# Designing a three-helix minibinder against an AraC family regulator

A tryptophan is the landmark of this site, set among phenylalanines, leucines and a scatter of charged side chains. It belongs to an AraC family transcriptional regulator from Pseudomonadota, a family whose members bind DNA through helix-turn-helix motifs. The binder is an 82-residue bundle of three helices. All structures and outcomes here were computed: each step reports how binding was predicted to change, and nothing was measured.

Target sequence: MTNKPSEQASRAEYARRINRVLNYIDAHLDQPLDGAHMADIANFSRFHFHRIFAAWMGETLGSYAQRRRLEKAAFRLSCGSKETVLETALATGFQSGEAFARAFKLKFGCTPSAWRSTTLERLKTQAATIGQPPGSQQSNPDQVSAISIRQTHARSANLRALVT

Starting binder sequence: SLKELVEEAEELVKNIKKIVKSEEAKKIMKEIEKILKKVKKLVEVFEKTEDPFLKRVMKVTKDYLRDYLANKLEQLEEEEEQ

In silico complex, binder last:
């Protein structure tokens, strides 16, 4: 039957192993990702890895990597970088501008070029109007910082002690 | 809000910088500072926007930054545990 202390230790070990995979993915978004290699990094069976990842994360490894690439690309396009849309696509691991544009539009509802140009236009316009009084506003119920929440899980006590 | 995330991250970075020892951890701290500087510029201009498109830009930036910081902080913990 299940042993709760053993199951708790196994879940904590799986969390650390999954986090190593996530860190690897985030550091290598600009490159092809090899599932067998990632399984090896975290000591998962290559045979079971994709199923374990999907069960733990709630999305497939491929879906996770694609989402992270698109989020990184959108961020880079928003920051007013001088790089071209194609340079952004390549820097975030897409093989071509066409593949990038299709995935980006599916995810965000507009092309990467439109995302960048509209952001830049609004940046110029709204920077010029920063001093204007706001219209009727918003209670946007933004919640507690996600950093604080994620840091309370299995994080090093040294870094947590630094915050308190 | 993205502004609150940036402010929390900046304070955390200031405190962690005082105790990091390894050169690899110092490199990670510099990467975090660079991204926070870029995001802070967006916050300074867009924080109070009513434009639905820009609200979406800010949300995407917040989601990216949150996951980026969580991953970098875990990398820092691993480097300092050696």
């Amino acid at each position: 039957m299940t042993n709760k202390p053993s199951e708790q230790a196994s879940r904590a070990e799986y969390a650390r192993r999954i986090n190593r995979v996530l860190n690897y993915i985030d550091a290598h978004l600009d490159q092809p990702l090899d599932g067998a290699h990632m399984a090896d990094i975290a000591n998962f069976s290559r045979f079971h890895f994709h199923r374990i990842f999907a069960a733990w994360m709630g999305e497939t490894l491929g879906s996770y990597a694609q989402r992270r690439r698109l989020e990184k690309a959108a961020f880079r396009l928003s920051c007013g970088s001088k790089e071209t849309v194609l340079e952004t696509a390549l820097a975030t691991g897409f093989q071509s501008g066409e593949a990038f544009a299709r995935a980006f539009k599916l995810k965000f509802g507009c092309t990467p070029s439109a995302w960048r140009s509209t952001t830049l236009e609004r940046l110029k316009t709204q920077a010029a109007t920063i001093g204007q009084p706001p219209g009727s506003q918003q209670s946007n119920p933004d919640q507690v910082s996600a950093i604080s929440i994620r840091q309370t899980h299995a994080r090093s006590a040294n870094l947590r002690a630094l915050v308190t | 809000s993205l502004k609150e995330l940036v402010e929390e991250a900046e304070e955390l970075v200031k405190n962690i910088k005082k105790i990091v020892k390894s050169e690899e951890a110092k490199k990670i701290m510099k990467e975090i500072e660079k991204i926070l500087k870029k995001v802070k510029k967006l916050v300074e201009v867009f924080e109070k926007t009513e434009d639905p498109f820009l609200k979406r830009v800010m949300k995407v930036t917040k989601d990216y930054l949150r996951d980026y910081l969580a991953n970098k902080l875990e990398q820092l913990e691993e480097e300092e545990e050696q």

The tryptophan is Trp115 of the target. In the starting design, Phe53, Val57 and Val60 on the binder's helix 3 lay against it. Further along that helix, Tyr64 met the target's Phe75 and Asp67 paired with the target's Arg67 and Arg68. Helix 2 added a greasy strip, including Val45 and Phe46, over the target's Leu123. Each step below changed the parent, meaning the best design so far.

## 1. R56H and V60T

Both mutations sat on helix 3. Arg56 hydrogen-bonded to the backbone of the target's Lys107 and Phe108 and rested on Phe108, while Val60 touched Phe108 and Trp115.

The double mutant was expected to be a stronger binder, and it became the parent. His56 gave up the hydrogen bonds but touched both Phe108 and Trp115; Thr60 kept its two neighbors. An aromatic histidine ring probably suits Trp115, though the two mutations were not separated.

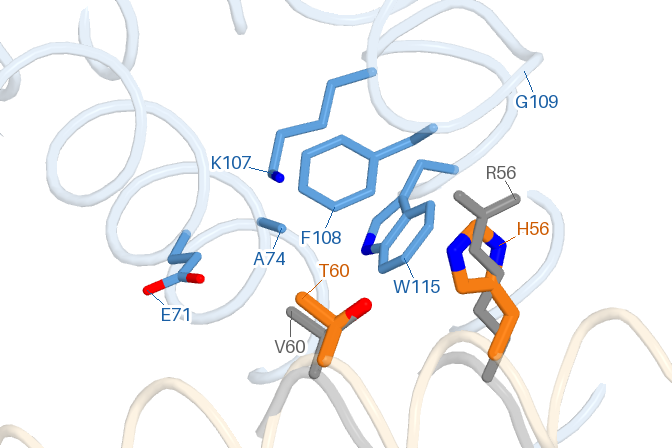
R56H and V60T near the target's Phe108 and Trp115, with the old side chains in gray, the new ones in orange and the target's residues in blue. Each close-up shows one of several predicted models, with close polar atoms joined by dashes; the text follows the consensus of the predictions, so the two can differ.

## 2. I28E, V45E and T61N

Ile28, on helix 2, had no lasting contact with the target. Val45, near the end of that helix, lay against the target's Leu123, Gln126, Ala127 and Ile130. Thr61, on helix 3, touched Phe75.

This variant was expected to be a much weaker binder, so the parent stayed. The model gave no reliable view of its new contacts. A plausible reason is the charge that V45E would bring to a mostly apolar patch, but three mutations changed at once.

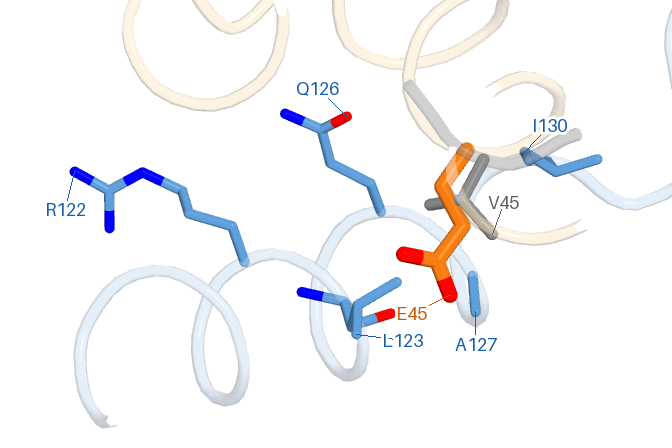
V45E laid onto the parent's placement, near the target's Leu123, Gln126, Ala127 and Ile130.

## 3. F53Q and Y64R

Phe53, early in helix 3, covered the target's Trp115 and Thr118. Tyr64, two to three turns on, touched Arg68, Glu71, Lys72 and Phe75.

The pair was expected to be a far weaker binder, and the parent was kept. Again the new contacts could not be trusted. Both mutations removed an aromatic ring from beside an aromatic target residue, which may explain the drop; how much each contributed is unknown.

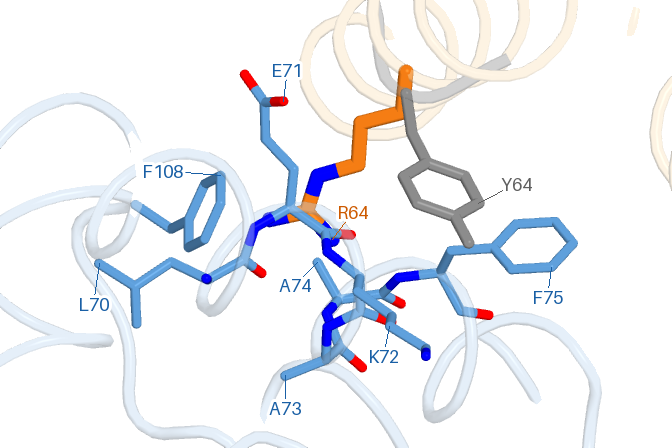
Y64R laid onto the parent's placement, near the target's Glu71, Lys72 and Phe75.

## 4. E7R, I19F and E81N

Glu7 and Ile19 were on helix 1, Glu81 at the far end of helix 3. Only Ile19 had a real contact, with the target's Leu162 and Val163; Glu81 just brushed Asn158.

This variant was expected to bind about as well as the parent, which stayed in place. None of the three new side chains held a lasting contact. The apolar touch from Ile19 was apparently worth little here.

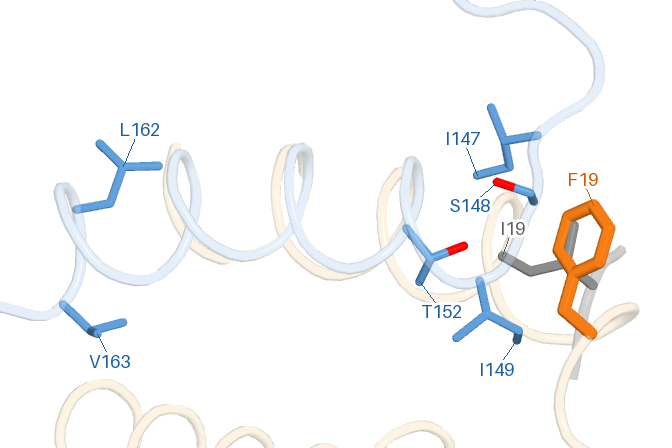
I19F near the target's Leu162 and Val163.

## 5. I16Y, F53V and L73I

Ile16, on helix 1, touched the target's Val163. Phe53 lay on Trp115 and Thr118, and Leu73, on helix 3, grazed Ser156 and Leu159.

The triple mutant was expected to be a much weaker binder and was dropped. The binder shifted, Tyr16 made no steady contact, and Val53 kept Thr118 but lost Trp115. Valine is smaller than phenylalanine and has no ring, so it likely covered the tryptophan poorly, though the other mutations may also have hurt.

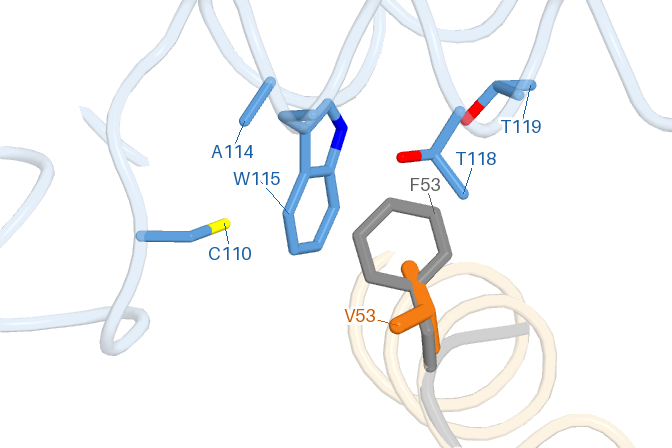
F53V near the target's Trp115 and Thr118.

## 6. V45M and E81R

Val45 lay on the target's Leu123, Gln126, Ala127 and Ile130, while Glu81 brushed Asn158.

No real change in binding was expected, and the parent stayed. Met45 kept all its neighbors except Ile130. Arg81 came near the target's Arg16, a like charge, without an evident penalty. Methionine is also apolar, which probably explains why the patch accepted it.

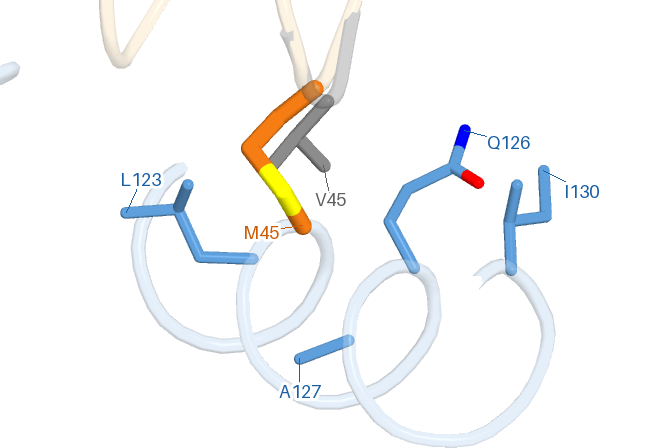
V45M near the target's Leu123, Gln126, Ala127 and Ile130.

## 7. I19S, F53L and L76E

Ile19 touched the target's Leu162 and Val163, Phe53 lay on Trp115 and Thr118, and Leu76, late in helix 3, grazed Leu159.

This variant was expected to be a far weaker binder, so the parent was unchanged. Ser19 and Glu76 touched nothing steadily, and the binder shifted. Leu53 still reached Trp115 and Thr118, so lost contacts there do not explain the result. Leucine's lack of an aromatic ring may matter, but the other two mutations cloud the picture.

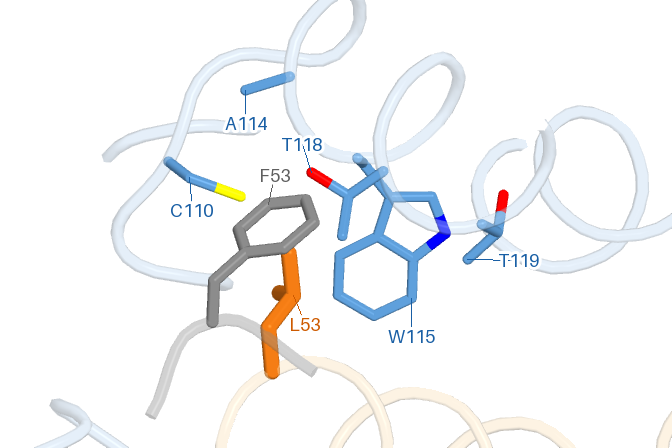
F53L near the target's Trp115 and Thr118.

## 8. L12S, A70P and E77D

Leu12, on helix 1, touched the target's Arg160. On helix 3, Ala70 lay against Thr152 and His153, and Glu77 against Ser156 and Leu159.

The set was expected to be a much weaker binder, and the parent held. All three contacts vanished and the binder sat quite differently on the target. Proline disrupts the hydrogen bonding of a helix, so A70P is a likely contributor, though not an isolated one.

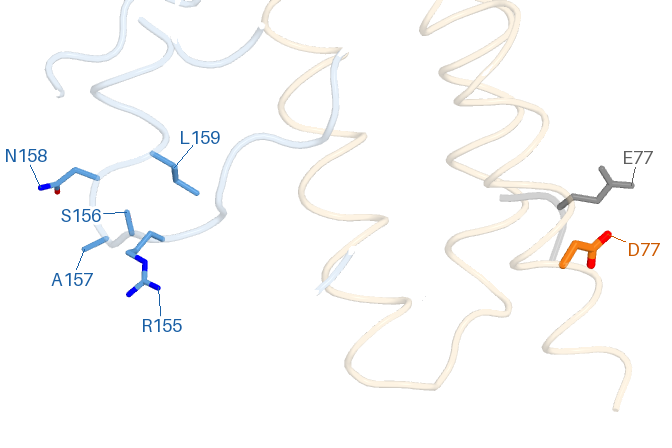
E77D near the target's Ser156 and Leu159.

## 9. D63R, E74N and E81R

All three were acidic residues on helix 3. Asp63 sat near the target's Glu71, a like charge; Glu74 touched Asn19; Glu81 brushed Asn158.

This triple mutant was expected to be a stronger binder and became the new parent, so all three mutations were carried forward. Arg63 formed a salt bridge with Glu71, despite also lying near the target's Arg67. Asn74 hydrogen-bonded to Asn19, and Arg81 lay along Arg16. Turning a repulsion at Glu71 into an attraction is the simplest explanation, but the three were not tested apart.

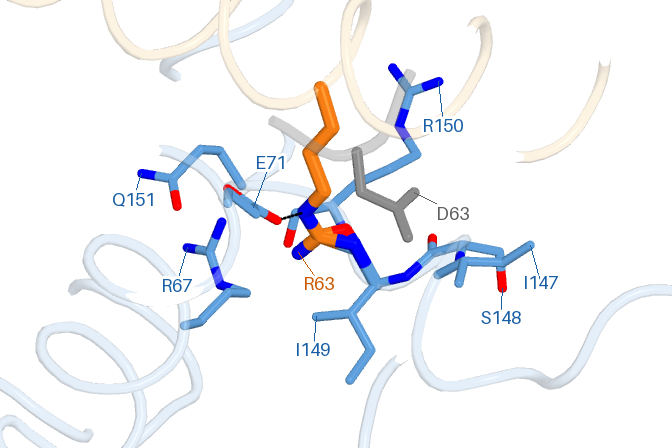
D63R near the target's Arg67 and Glu71.

## 10. T61N and Q75E

Thr61 touched the target's Phe75, and Gln75, further along helix 3, touched Asn23.

The pair was expected to be a far weaker binder; the parent remained. Asn61 still met Phe75, but Glu75 barely reached Asn23, and Phe46 lost its contacts with Arg122 and Gln126. Asparagine is more polar than threonine and may suit Phe75 less well, although the contacts alone do not account for so large a fall.

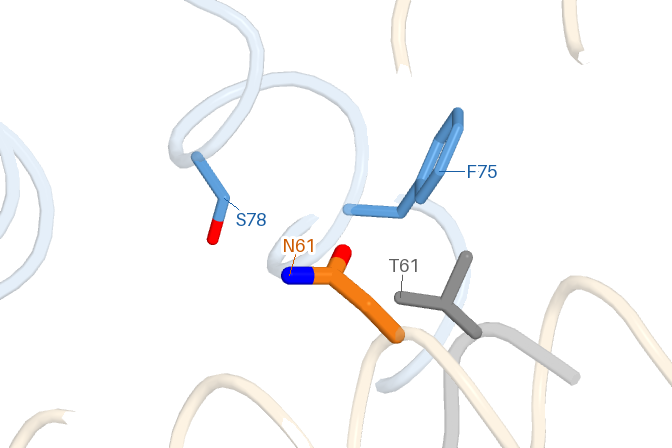
T61N near the target's Phe75 and Ser78.

## 11. F53Y, V57I and E77D

Phe53 lay on the target's Trp115 and Thr118, Val57 on Trp115, and Glu77 brushed Leu162.

This variant was expected to be a much weaker binder and was not kept. Tyr53 hydrogen-bonded to the backbone of Trp115 and still touched Thr118, but no longer lay against the tryptophan's side chain. Ile57 stayed on Trp115, while His56 lost its hydrogen bond to the backbone of Phe108. The polar hydroxyl added at position 53 may have been unwelcome, with the other mutations still in doubt.

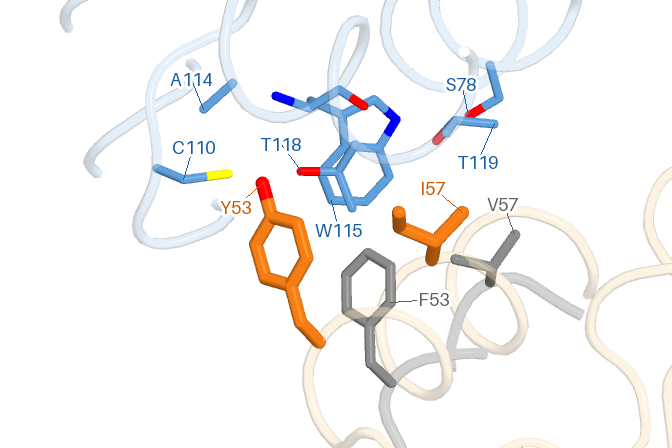
F53Y and V57I near the target's Trp115 and Thr118.

## 12. I28E, L42F and K48N

Leu42, on helix 2, touched the target's Leu123. Ile28, on the same helix, and Lys48, in the loop after it, had no steady contact.

The set was expected to be neither a stronger nor a weaker binder, so the parent stayed. Phe42 moved to Thr119, while positions 28 and 48 remained unengaged. Swapping one apolar side chain for another, with two changes away from the target, plausibly cost little.

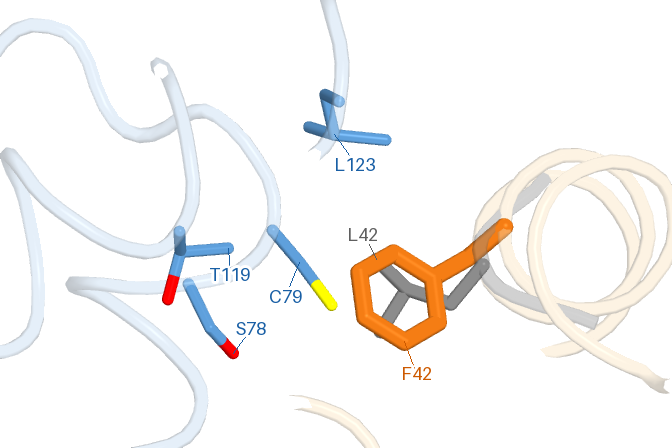
L42F near the target's Thr119 and Leu123.

## 13. I28E, T61N and L76A

Of these three, only Thr61 had a steady contact, with the target's Phe75.

The variant was expected to be a far weaker binder, and the parent was retained. Asn61 kept Phe75, yet the binder shifted: Lys38 left Phe75, and Phe46 left Arg122 and Gln126. The more polar asparagine is again a reasonable suspect, but the contact at position 61 does not itself show why.

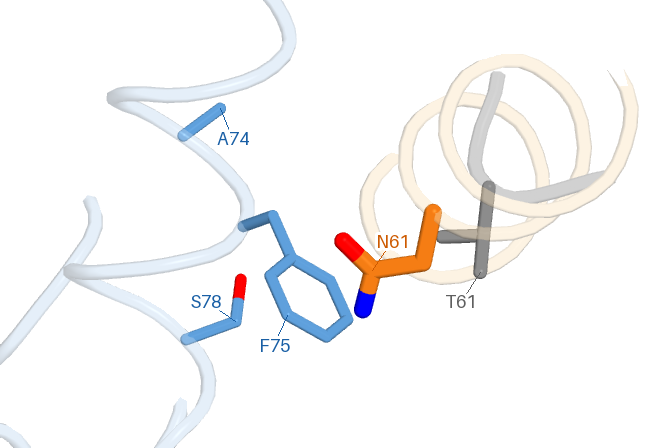
T61N near the target's Phe75 and Ser78.

## 14. L42F, T61N and Y68L

Leu42 touched the target's Leu123 and Thr61 touched Phe75, while Tyr68, on helix 3, grazed Arg68.

This combination was expected to be a weaker binder; the parent stood. Phe42 and Asn61 both met Phe75, Asn61 added a hydrogen bond to Ser78, and Leu68 reached Asp26. Meanwhile Ile35 and Val39 lost Phe75. That lost apolar contact may have outweighed the gains.

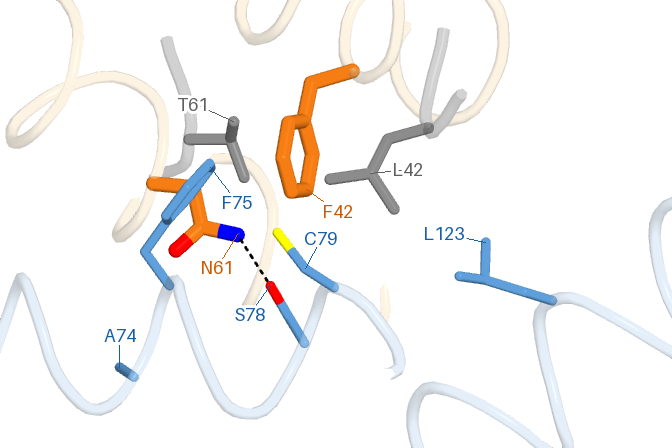
T61N and L42F near the target's Phe75, Ser78 and Leu123.

## 15. P52I, F53H and R63K

Pro52, at the start of helix 3, had no steady contact. Phe53 lay on the target's Trp115 and Thr118, and Arg63 held its salt bridge with Glu71 while also touching Arg67.

The triple mutant was expected to be a weaker binder and was set aside. His53 kept both neighbors and gained a hydrogen bond to Thr119. Lys63 still touched Glu71, but without the salt bridge. That loss, or histidine's greater polarity beside Trp115, could be responsible.

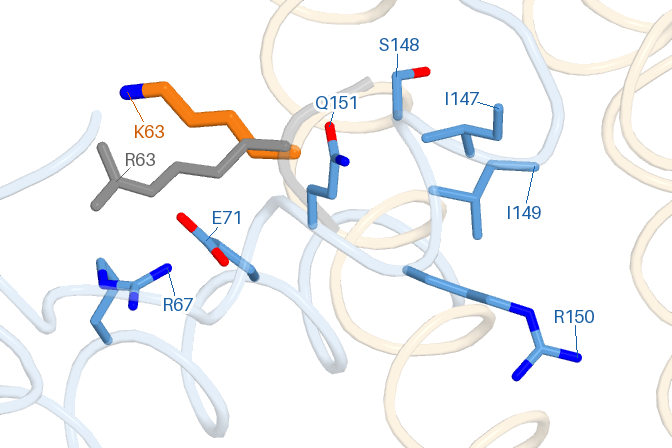
R63K near the target's Arg67 and Glu71.

## 16. I28E and V45E

Ile28 again had no steady contact, whereas Val45 touched the target's Leu123 and Gln126.

The pair was expected to be a weaker binder, leaving the parent in place. Glu45 stayed near Leu123, and its backbone hydrogen-bonded to Gln126, but Phe46 lost Gln126 and Asn74 lost its hydrogen bond to Asn19. A charged side chain beside Leu123 is the likelier problem, since I28E had appeared in a set with no predicted loss.

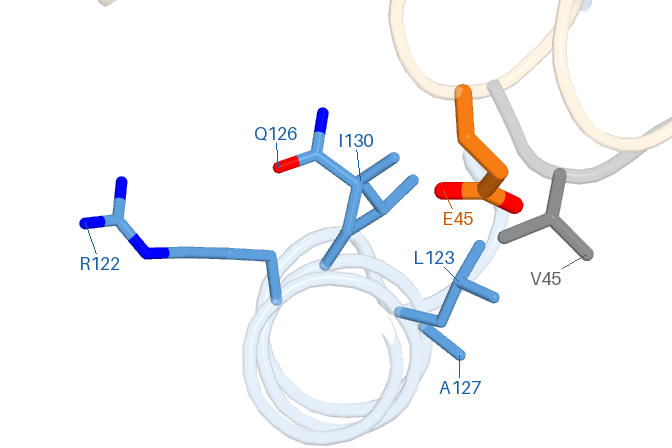
V45E near the target's Leu123 and Gln126.

## 17. F46N, V57S and R63V

Phe46, at the end of helix 2, covered the target's Arg122, Leu123 and Gln126. Val57 lay on Trp115, and Arg63 held Glu71.

This variant was expected to be a much weaker binder, and the parent was kept. Asn46 barely touched Leu123 and Gln126. Ser57 stayed on Trp115 and hydrogen-bonded to Ser78, while Val63 lost the salt bridge. Losing a large apolar side chain and a charge pair together fits the drop, without dividing the blame.

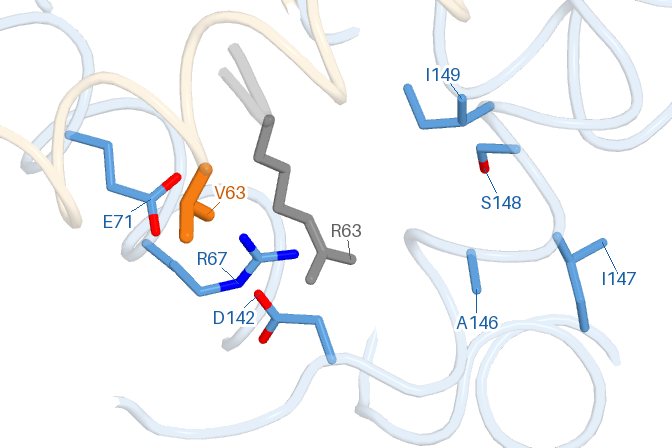
R63V near the target's Arg67 and Glu71.

## The best design

The best predicted binder was the parent set in step 9, carrying R56H, V60T, D63R, E74N and E81R.

Final binder sequence: SLKELVEEAEELVKNIKKIVKSEEAKKIMKEIEKILKKVKKLVEVFEKTEDPFLKHVMKTTKRYLRDYLANKLNQLEEEERQ

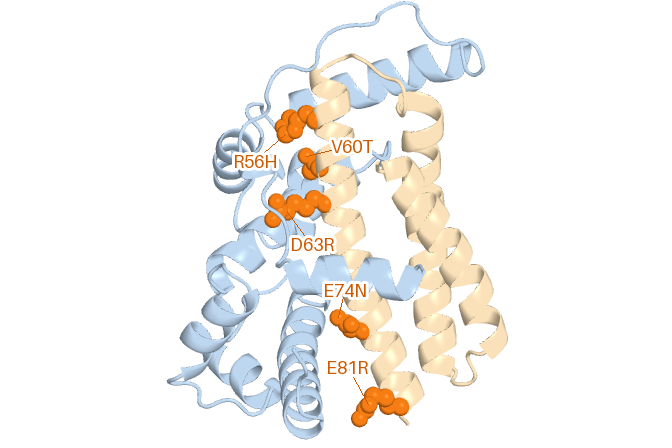
The whole final complex, with the target in pale blue, the binder in pale orange and the side chains that differ from the start as orange spheres.

## What this target wants from a binder

The predictions favor a large, apolar aromatic at position 53, facing the target's Trp115 and Thr118. Glutamine, valine, leucine, tyrosine and histidine all appeared there in weaker variants, though never alone. Nearby, His56 and Thr60 were favored as a pair.

Position 45 should stay apolar: valine and methionine looked equivalent, while glutamate came with losses twice. Phe46 beside it is probably worth keeping, and position 42 seems to accept leucine or phenylalanine.

Against the target's Glu71, the predictions favor arginine at position 63; aspartate offers a like charge, and lysine and valine lost the salt bridge. Asn74 and Arg81 arrived with Arg63, so their own value is uncertain. Tyr64 and Thr61, both against Phe75, are best left alone: asparagine at 61 featured in four weaker variants, always with company.

Things to avoid are charge on the Leu123 patch, smaller or more polar replacements at position 53, and, more tentatively, proline within helix 3. Position 28, which never touched the target, looks freer to change.